# Side-chain swaps in a minibinder for a Deinococcus response regulator

The surface covered by this 66-residue minibinder was a stretch of helix and neighbouring loops, mixing acidic and hydrophobic side chains, on a response regulator from Deinococcus taeanensis. All structures and outcomes here were computed, and none was tested experimentally.

Target: MPSGAHETLSLMVVDDHEPDRMLVEEAFALLPYPVRIYCCSTGPEALAWLRDPARPRPDVILLDLNMPLMTGFDVLQAIRDDPALSAQPVVILSTSDVPDDIRRAYHLRAGAYCVKRVDFAGLLQQVEAMVRFWQHARFPHWPAGQTAGASEA

Starting binder: SALERLKARYRRLVDAAAARGDANRMYQLYLGSKRPEFERAGATKAEIEEFNLEIVRKIIPVARAQ

This is the structural model for those sequences.
Amino acid sequence: MPSGAHETLSLMVVDDHEPDRMLVEEAFALLPYPVRIYCCSTGPEALAWLRDPARPRPDVILLDLNMPLMTGFDVLQAIRDDPALSAQPVVILSTSDVPDDIRRAYHLRAGAYCVKRVDFAGLLQQVEAMVRFWQHARFPHWPAGQTAGASEA
Amino acid sequence: SALERLKARYRRLVDAAAARGDANRMYQLYLGSKRPEFERAGATKAEIEEFNLEIVRKIIPVARAQ
């Protein structure tokens, strides 16, 4: 591992429904792994965050499809159309199991499409599987906060 | 009112599940509370979201105790 051995996997959750966001955050908090969670309630908020060099860049985005201002597909498309963001890993976490939605997400290079489980134990299993997989992933070259933060003090 | 009776019914079911430590049942009730039944009973979108939050706040301590 590089010198950032204490690096914590970071996830951005994009979902307009506050109770759902709270449950997903709690599911991550119940895991025996540290995970840093950033929350956005709209597509425009998420895109503004990703484009702001003062904000930490998440390792992975968990993206809900059903949002009122920009759908999850609109957000995913906007990410892929922006050369600075195009490589961003995005996982869909949605209630939809419609084949066309799944196909479209993968066409837009979603890293995975996860259908929300209808039981809490299943939701915990999904969240744990995501962390266990992404913990071992390498990400495009963006600072883990150590170079920029360490030199600015 | 029809909305208050519906909320009371959901609260009783959620509280009973909480007393049993049954986070899965509480989650099922949460998912049920997002359906159009509350709109038909006259709830606004904001009132539905607030009730959803009430249920989730009850789920969290039960889930933590697991």

Each step altered the incumbent, the best design so far. Swapped residues always belong to the binder, and the residues they touch to the target.

## Step 1

Asparagine 24, in helix 2, was changed to aspartate. It had hydrogen-bonded to the target backbone at Phe120 and Ala121. Predicted binding stayed level, and the incumbent remained. Aspartate kept those bonds, perhaps offsetting its placement near the target's similarly charged Asp119.

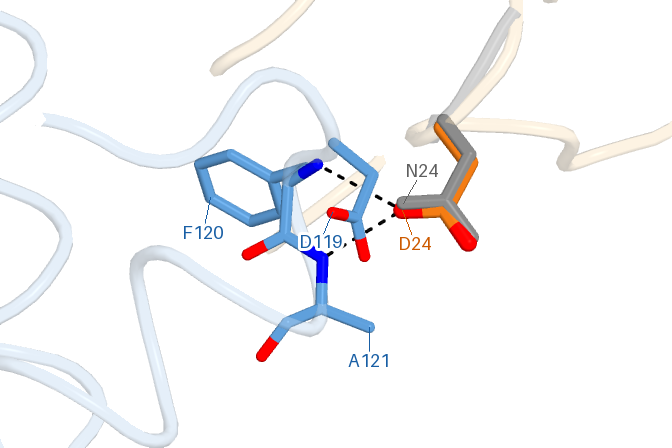
Asparagine 24 to aspartate near target Asp119, Phe120 and Ala121, with the old side chain gray, the new orange and target residues blue. Here and below, any dashes link polar atoms that lie close in one sampled model; the text counts only contacts that most of the models share.

## Step 2

Next came tyrosine 30 to asparagine, in helix 2. Tyrosine had lain against target Pro19 and Leu23 and hydrogen-bonded to His17 and Asp20. The modelled complex appeared far less stable than the incumbent. Asparagine, probably too short, made no lasting contact, and binder Asn52 lost its bond to target His17.

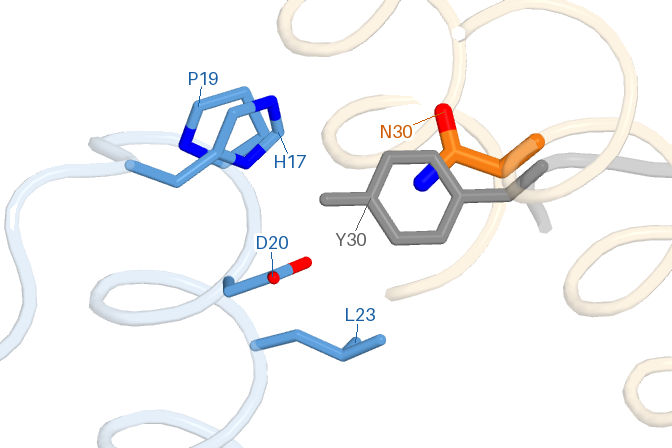
Tyrosine 30 to asparagine, with target His17, Pro19, Asp20 and Leu23.

## Step 3

Leucine 53, which rested on target Glu18 and Pro19 from helix 4, became proline. This seemed to hurt predicted binding badly. The binder could not be placed reliably, plausibly because proline lacks the backbone hydrogen a helix needs.

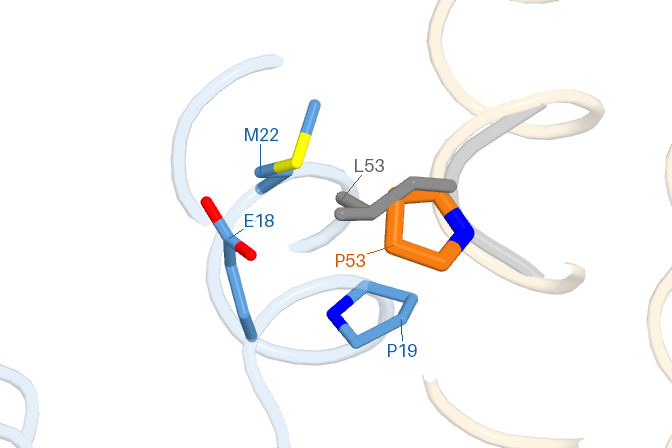
Leucine 53 to proline, with target Glu18, Pro19 and Met22.

## Step 4

Tyrosine 30, spanning target His17, Pro19, Asp20 and Leu23, was swapped for lysine. Predicted binding dropped sharply, and no dependable arrangement emerged. Lysine might pair with Asp20, but its flexible chain apparently could not replace a broad ring.

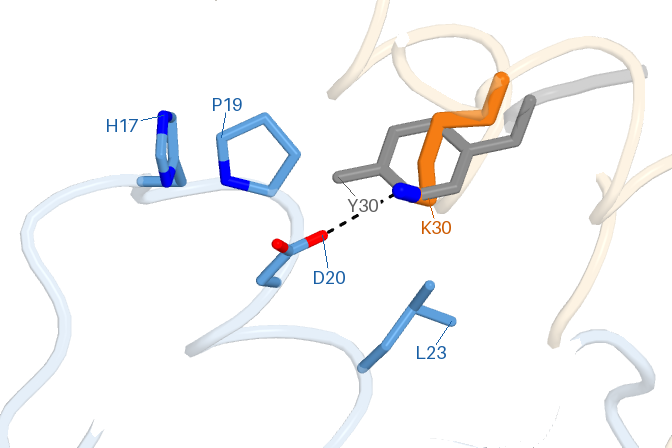
Tyrosine 30 to lysine, with target His17, Pro19, Asp20 and Leu23.

## Step 5

Alanine 23, in helix 2, only grazed target Phe120 and was changed to leucine. The modelled complex appeared more stable, and this became the incumbent. Leucine settled against the phenylalanine ring, probably burying hydrophobic surface beyond alanine's reach.

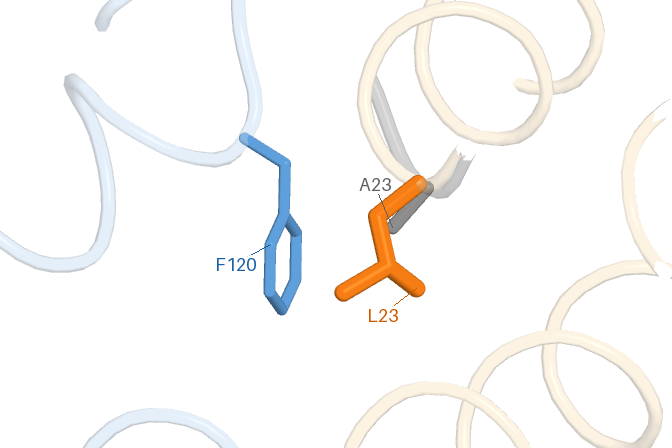
Alanine 23 to leucine, with target Phe120.

## Step 6

Asparagine 24 to aspartate was tried on the new incumbent, where asparagine still bonded to the target backbone at Phe120 and Ala121. The swap seemed not to matter for predicted binding and was left behind. Again the bonds survived, with aspartate close to target Asp119.

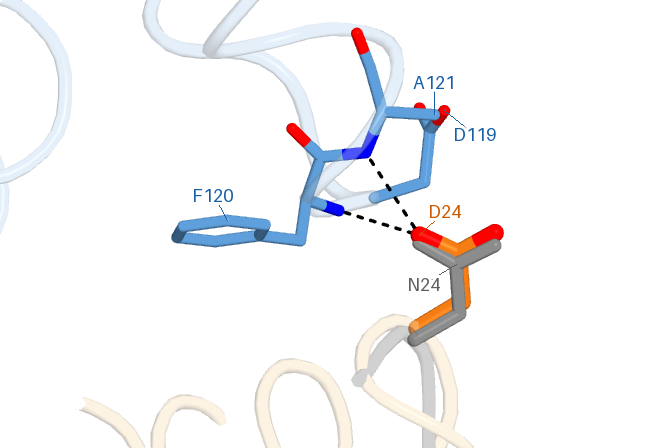
Asparagine 24 to aspartate, with target Asp119, Phe120 and Ala121.

## Step 7

Tyrosine 27, in helix 2, became leucine. It had touched target Leu23, Val118, Asp119, Phe120 and Leu123 and hydrogen-bonded to the Arg117 backbone. Predicted binding fell steeply. Leucine reached only Val118 and Asp119, and binder Asn24 lost its bond to target Ala121. The smaller side chain probably underfilled this site.

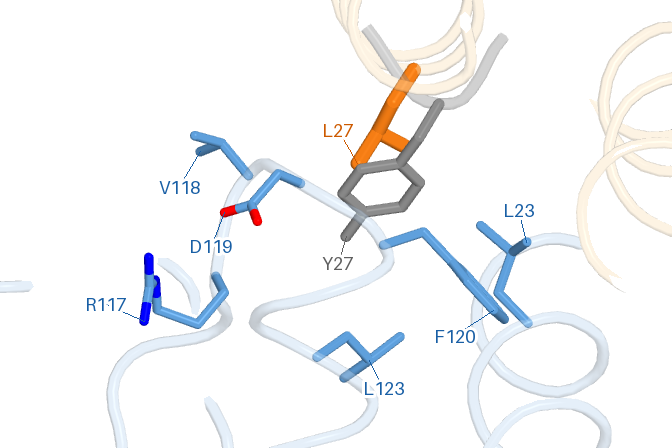
Tyrosine 27 to leucine, with target Leu23, Arg117, Val118, Asp119, Phe120 and Leu123.

## Step 8

This step paired asparagine 24 to valine with asparagine 52 to glutamine, in helix 4. The former had bonded to the target backbone at Phe120 and Ala121; the latter had bonded to His17 and touched Pro19. The modelled complex appeared about as stable as the incumbent, which stayed.

Valine made no lasting contact, while glutamine kept the His17 bond. Binder Tyr27 and Tyr30 lost their bonds to target Arg117 and His17, respectively. The bonds from position 24 looked dispensable, unless glutamine compensated.

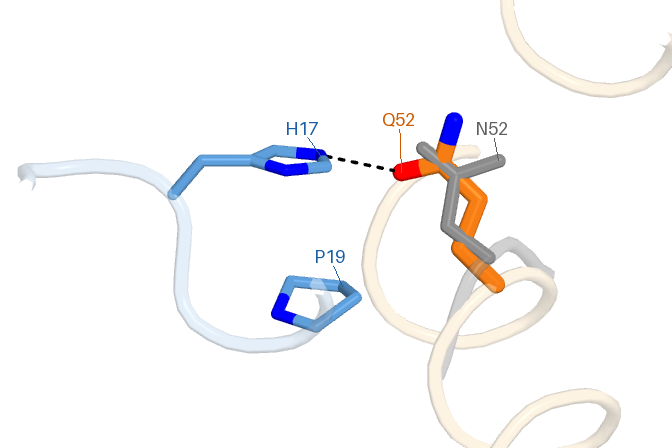
Asparagine 52 to glutamine, with target His17 and Pro19.

## Step 9

The binder's leucine 23, lying against target Phe120, became phenylalanine. This seemed to harm predicted binding greatly. The new ring still met Phe120, although binder Tyr30 lost its bond to target His17. That hardly explained so large a loss; the ring may have been too bulky.

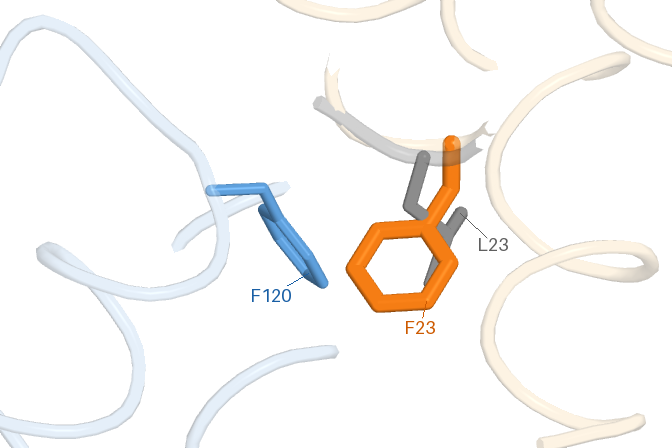
Binder leucine 23 to phenylalanine, with target Phe120.

## Step 10

Glutamate 49 to histidine came with arginine 64 to tyrosine, both in helix 4. Glutamate had touched target His17 and Pro19 and bonded to the backbone of Glu18, a like charge; arginine had formed a salt bridge with Glu26. Predicted binding dropped sharply.

Histidine hydrogen-bonded to Glu18, while tyrosine bonded to Glu26 and touched target Leu30. Binder Leu53 lost contact with target Met22. The missing salt bridge was a plausible cause, but neither swap was tested alone.

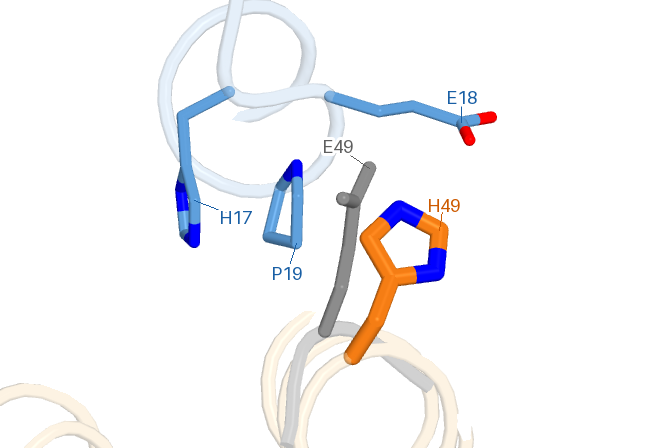
Glutamate 49 to histidine, with target His17, Glu18 and Pro19.

## Step 11

In helix 4, leucine 53 to isoleucine was combined with isoleucine 59 to leucine. The first position had touched target Glu18, Pro19 and Met22, the second target Leu23. The modelled complex appeared about as stable, so the incumbent held. Those contacts persisted and Leu59 also reached target Phe120, suggesting that similarly sized hydrophobic residues fitted.

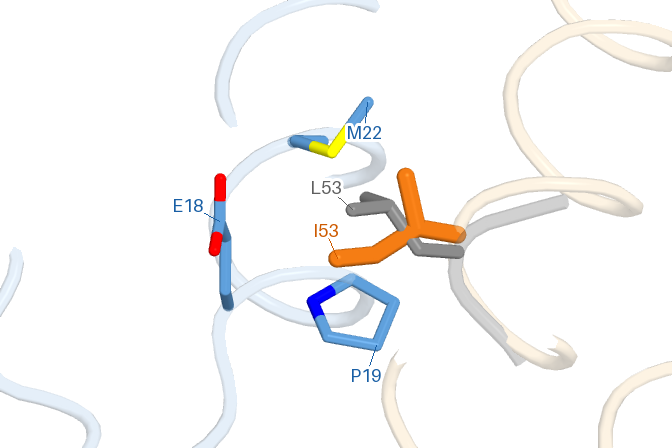
Leucine 53 to isoleucine, with target Glu18, Pro19 and Met22.

## Step 12

Leucine 31 to tyrosine, in helix 2, accompanied valine 56 to glutamine, in helix 4. Leucine had touched target Val118, and valine Pro19, Met22 and Leu23. The pair seemed to hurt predicted binding severely, leaving the binder's placement uncertain. Crowding by tyrosine or burial of glutamine's polar amide could have been responsible.

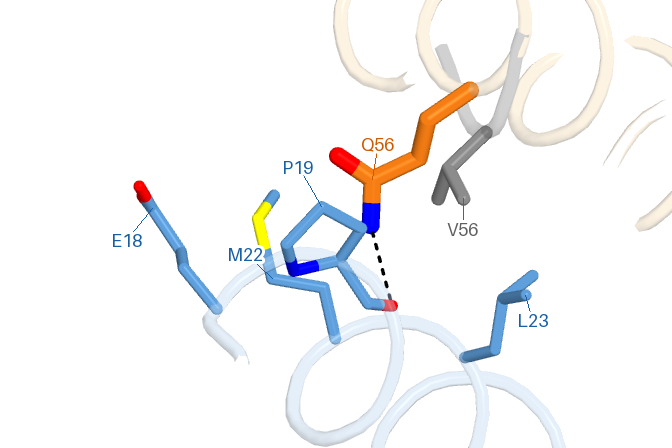
Valine 56 to glutamine, with target Glu18, Pro19, Met22 and Leu23.

## Step 13

Glutamine 28, in helix 2, had hydrogen-bonded to the target's Val118 backbone and was swapped for glutamate. Predicted binding stayed level, and the incumbent was kept. Glutamate made no lasting contact, so that bond probably contributed little.

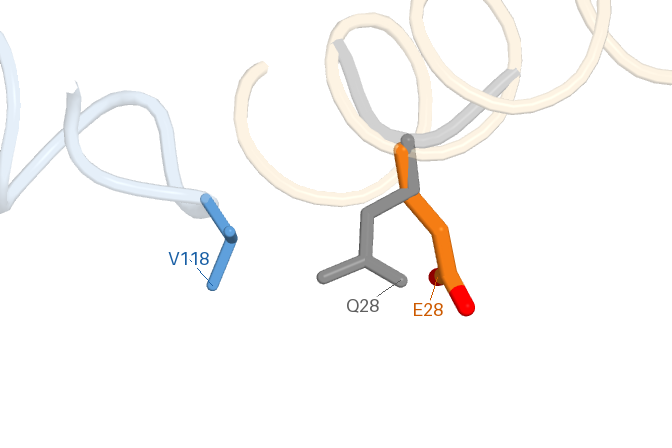
Glutamine 28 to glutamate, with target Val118.

## Step 14

Tyrosine 27 to phenylalanine was joined by asparagine 52 to glutamine. Tyrosine had bridged target Leu23 and the region around Phe120, bonding to the Arg117 backbone; asparagine had contacted His17 and Pro19. The modelled complex appeared more stable, and both swaps entered the incumbent.

Phenylalanine gave up Arg117 and Leu123 but kept target Leu23, Val118, Asp119 and Phe120, suggesting that the ring mattered more than the hydroxyl. Glutamine bonded to His17, while binder Tyr30 stopped doing so, and binder Arg64 gained target Leu30. Neither swap was isolated, so neither could claim the gain.

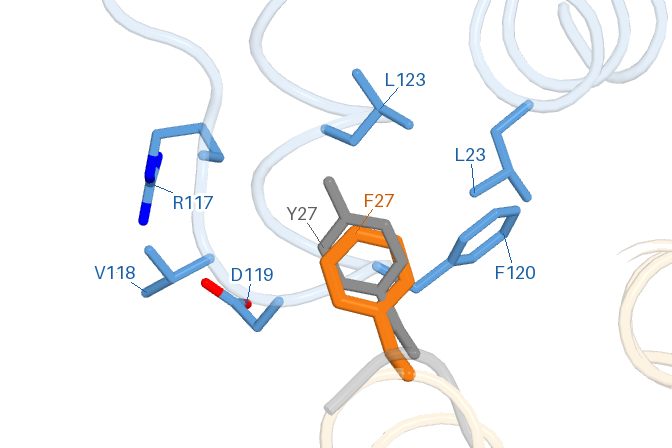
Tyrosine 27 to phenylalanine, with target Leu23, Arg117, Val118, Asp119, Phe120 and Leu123.

## Step 15

Tyrosine 30, still against target Pro19 and Leu23 and bonded to Asp20, became leucine. This seemed very damaging to predicted binding. Leucine merely brushed target Leu23. Taken with asparagine and lysine, this suggested that the position needed tyrosine's combination of ring, reach and hydroxyl.

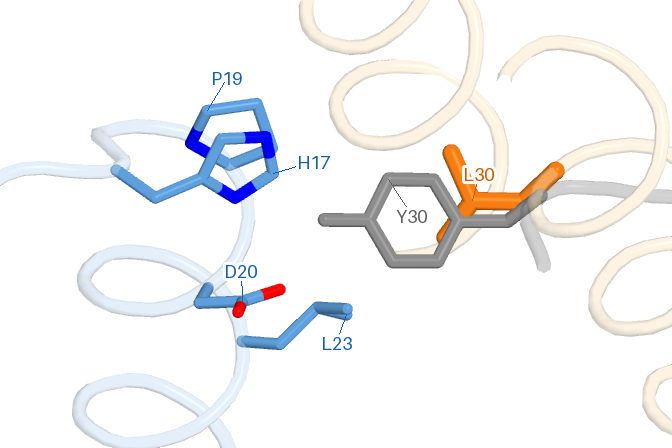
Tyrosine 30 to leucine, with target His17, Pro19, Asp20 and Leu23.

## Step 16

Phenylalanine 27, touching target Leu23, Val118, Asp119 and Phe120, was changed to valine. Predicted binding fell steeply. Valine retained only Asp119 and Phe120 and, like leucine earlier, was probably too small to bridge the target's helix and loop.

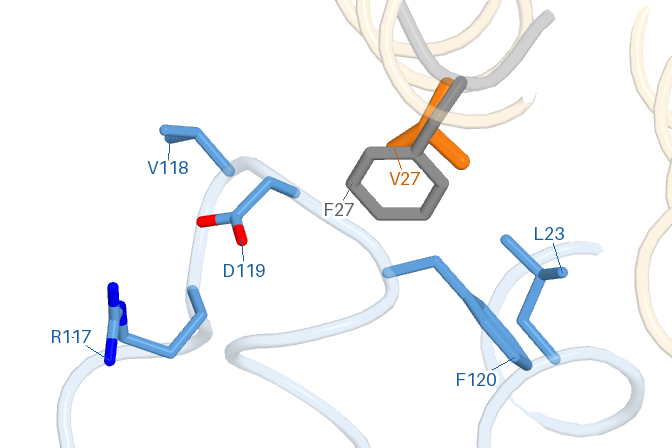
Phenylalanine 27 to valine, with target Leu23, Arg117, Val118, Asp119 and Phe120.

## Step 17

Arginine 64, salt-bridged to target Glu26 and leaning on Leu30, became proline. The modelled complex appeared far less stable than the incumbent, and the binder had no trustworthy placement. Proline removed the positive charge and may also have distorted the end of helix 4.

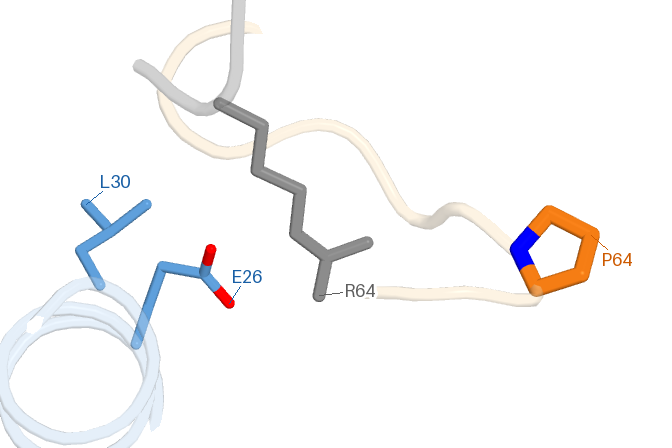
Arginine 64 to proline, laid onto the earlier design's pose, with target Glu26 and Leu30.

## Step 18

Lysine 34, in helix 2, had formed a salt bridge with target Asp20 and was swapped for asparagine. This seemed to hurt predicted binding. Short, neutral asparagine made no lasting contact, and binder Arg64 slipped off target Leu30. The lost charge pair was the likeliest cause.

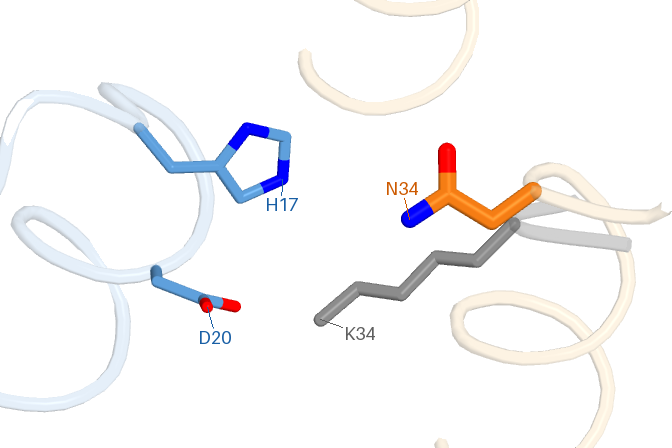
Lysine 34 to asparagine, with target His17 and Asp20.

## The resulting design

The best design came from step 14 and carried alanine 23 to leucine, tyrosine 27 to phenylalanine and asparagine 52 to glutamine. It was predicted to bind far better than the start, with a confidently modelled interface.

Final binder: SALERLKARYRRLVDAAAARGDLNRMFQLYLGSKRPEFERAGATKAEIEEFQLEIVRKIIPVARAQ

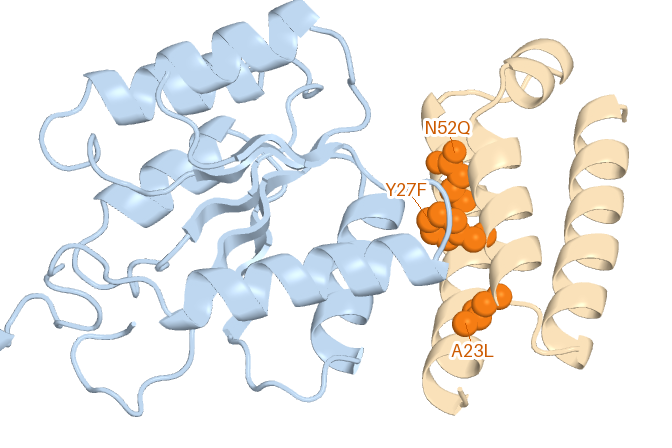
The final complex, with the target pale blue, the binder pale orange and side chains that differ from the start as orange spheres.

## What this target wants

In helix 2, the predictions favored leucine at 23 against target Phe120, an aromatic ring at 27 between target Leu23 and the Val118 loop, and tyrosine at 30 over Pro19 and Asp20. They also favored positive charges facing the target's acids: Lys34 for Asp20 and, less cleanly tested, Arg64 for Glu26.

The best models kept an amide at binder position 52 for target His17 and aliphatic residues at 31, 53, 56 and 59, though that evidence came mostly from paired swaps. Positions 24 and 28 looked tolerant. The predictions argued against phenylalanine at 23, losing the rings at 27 or 30, removing the salt bridges, and placing proline in helix 4.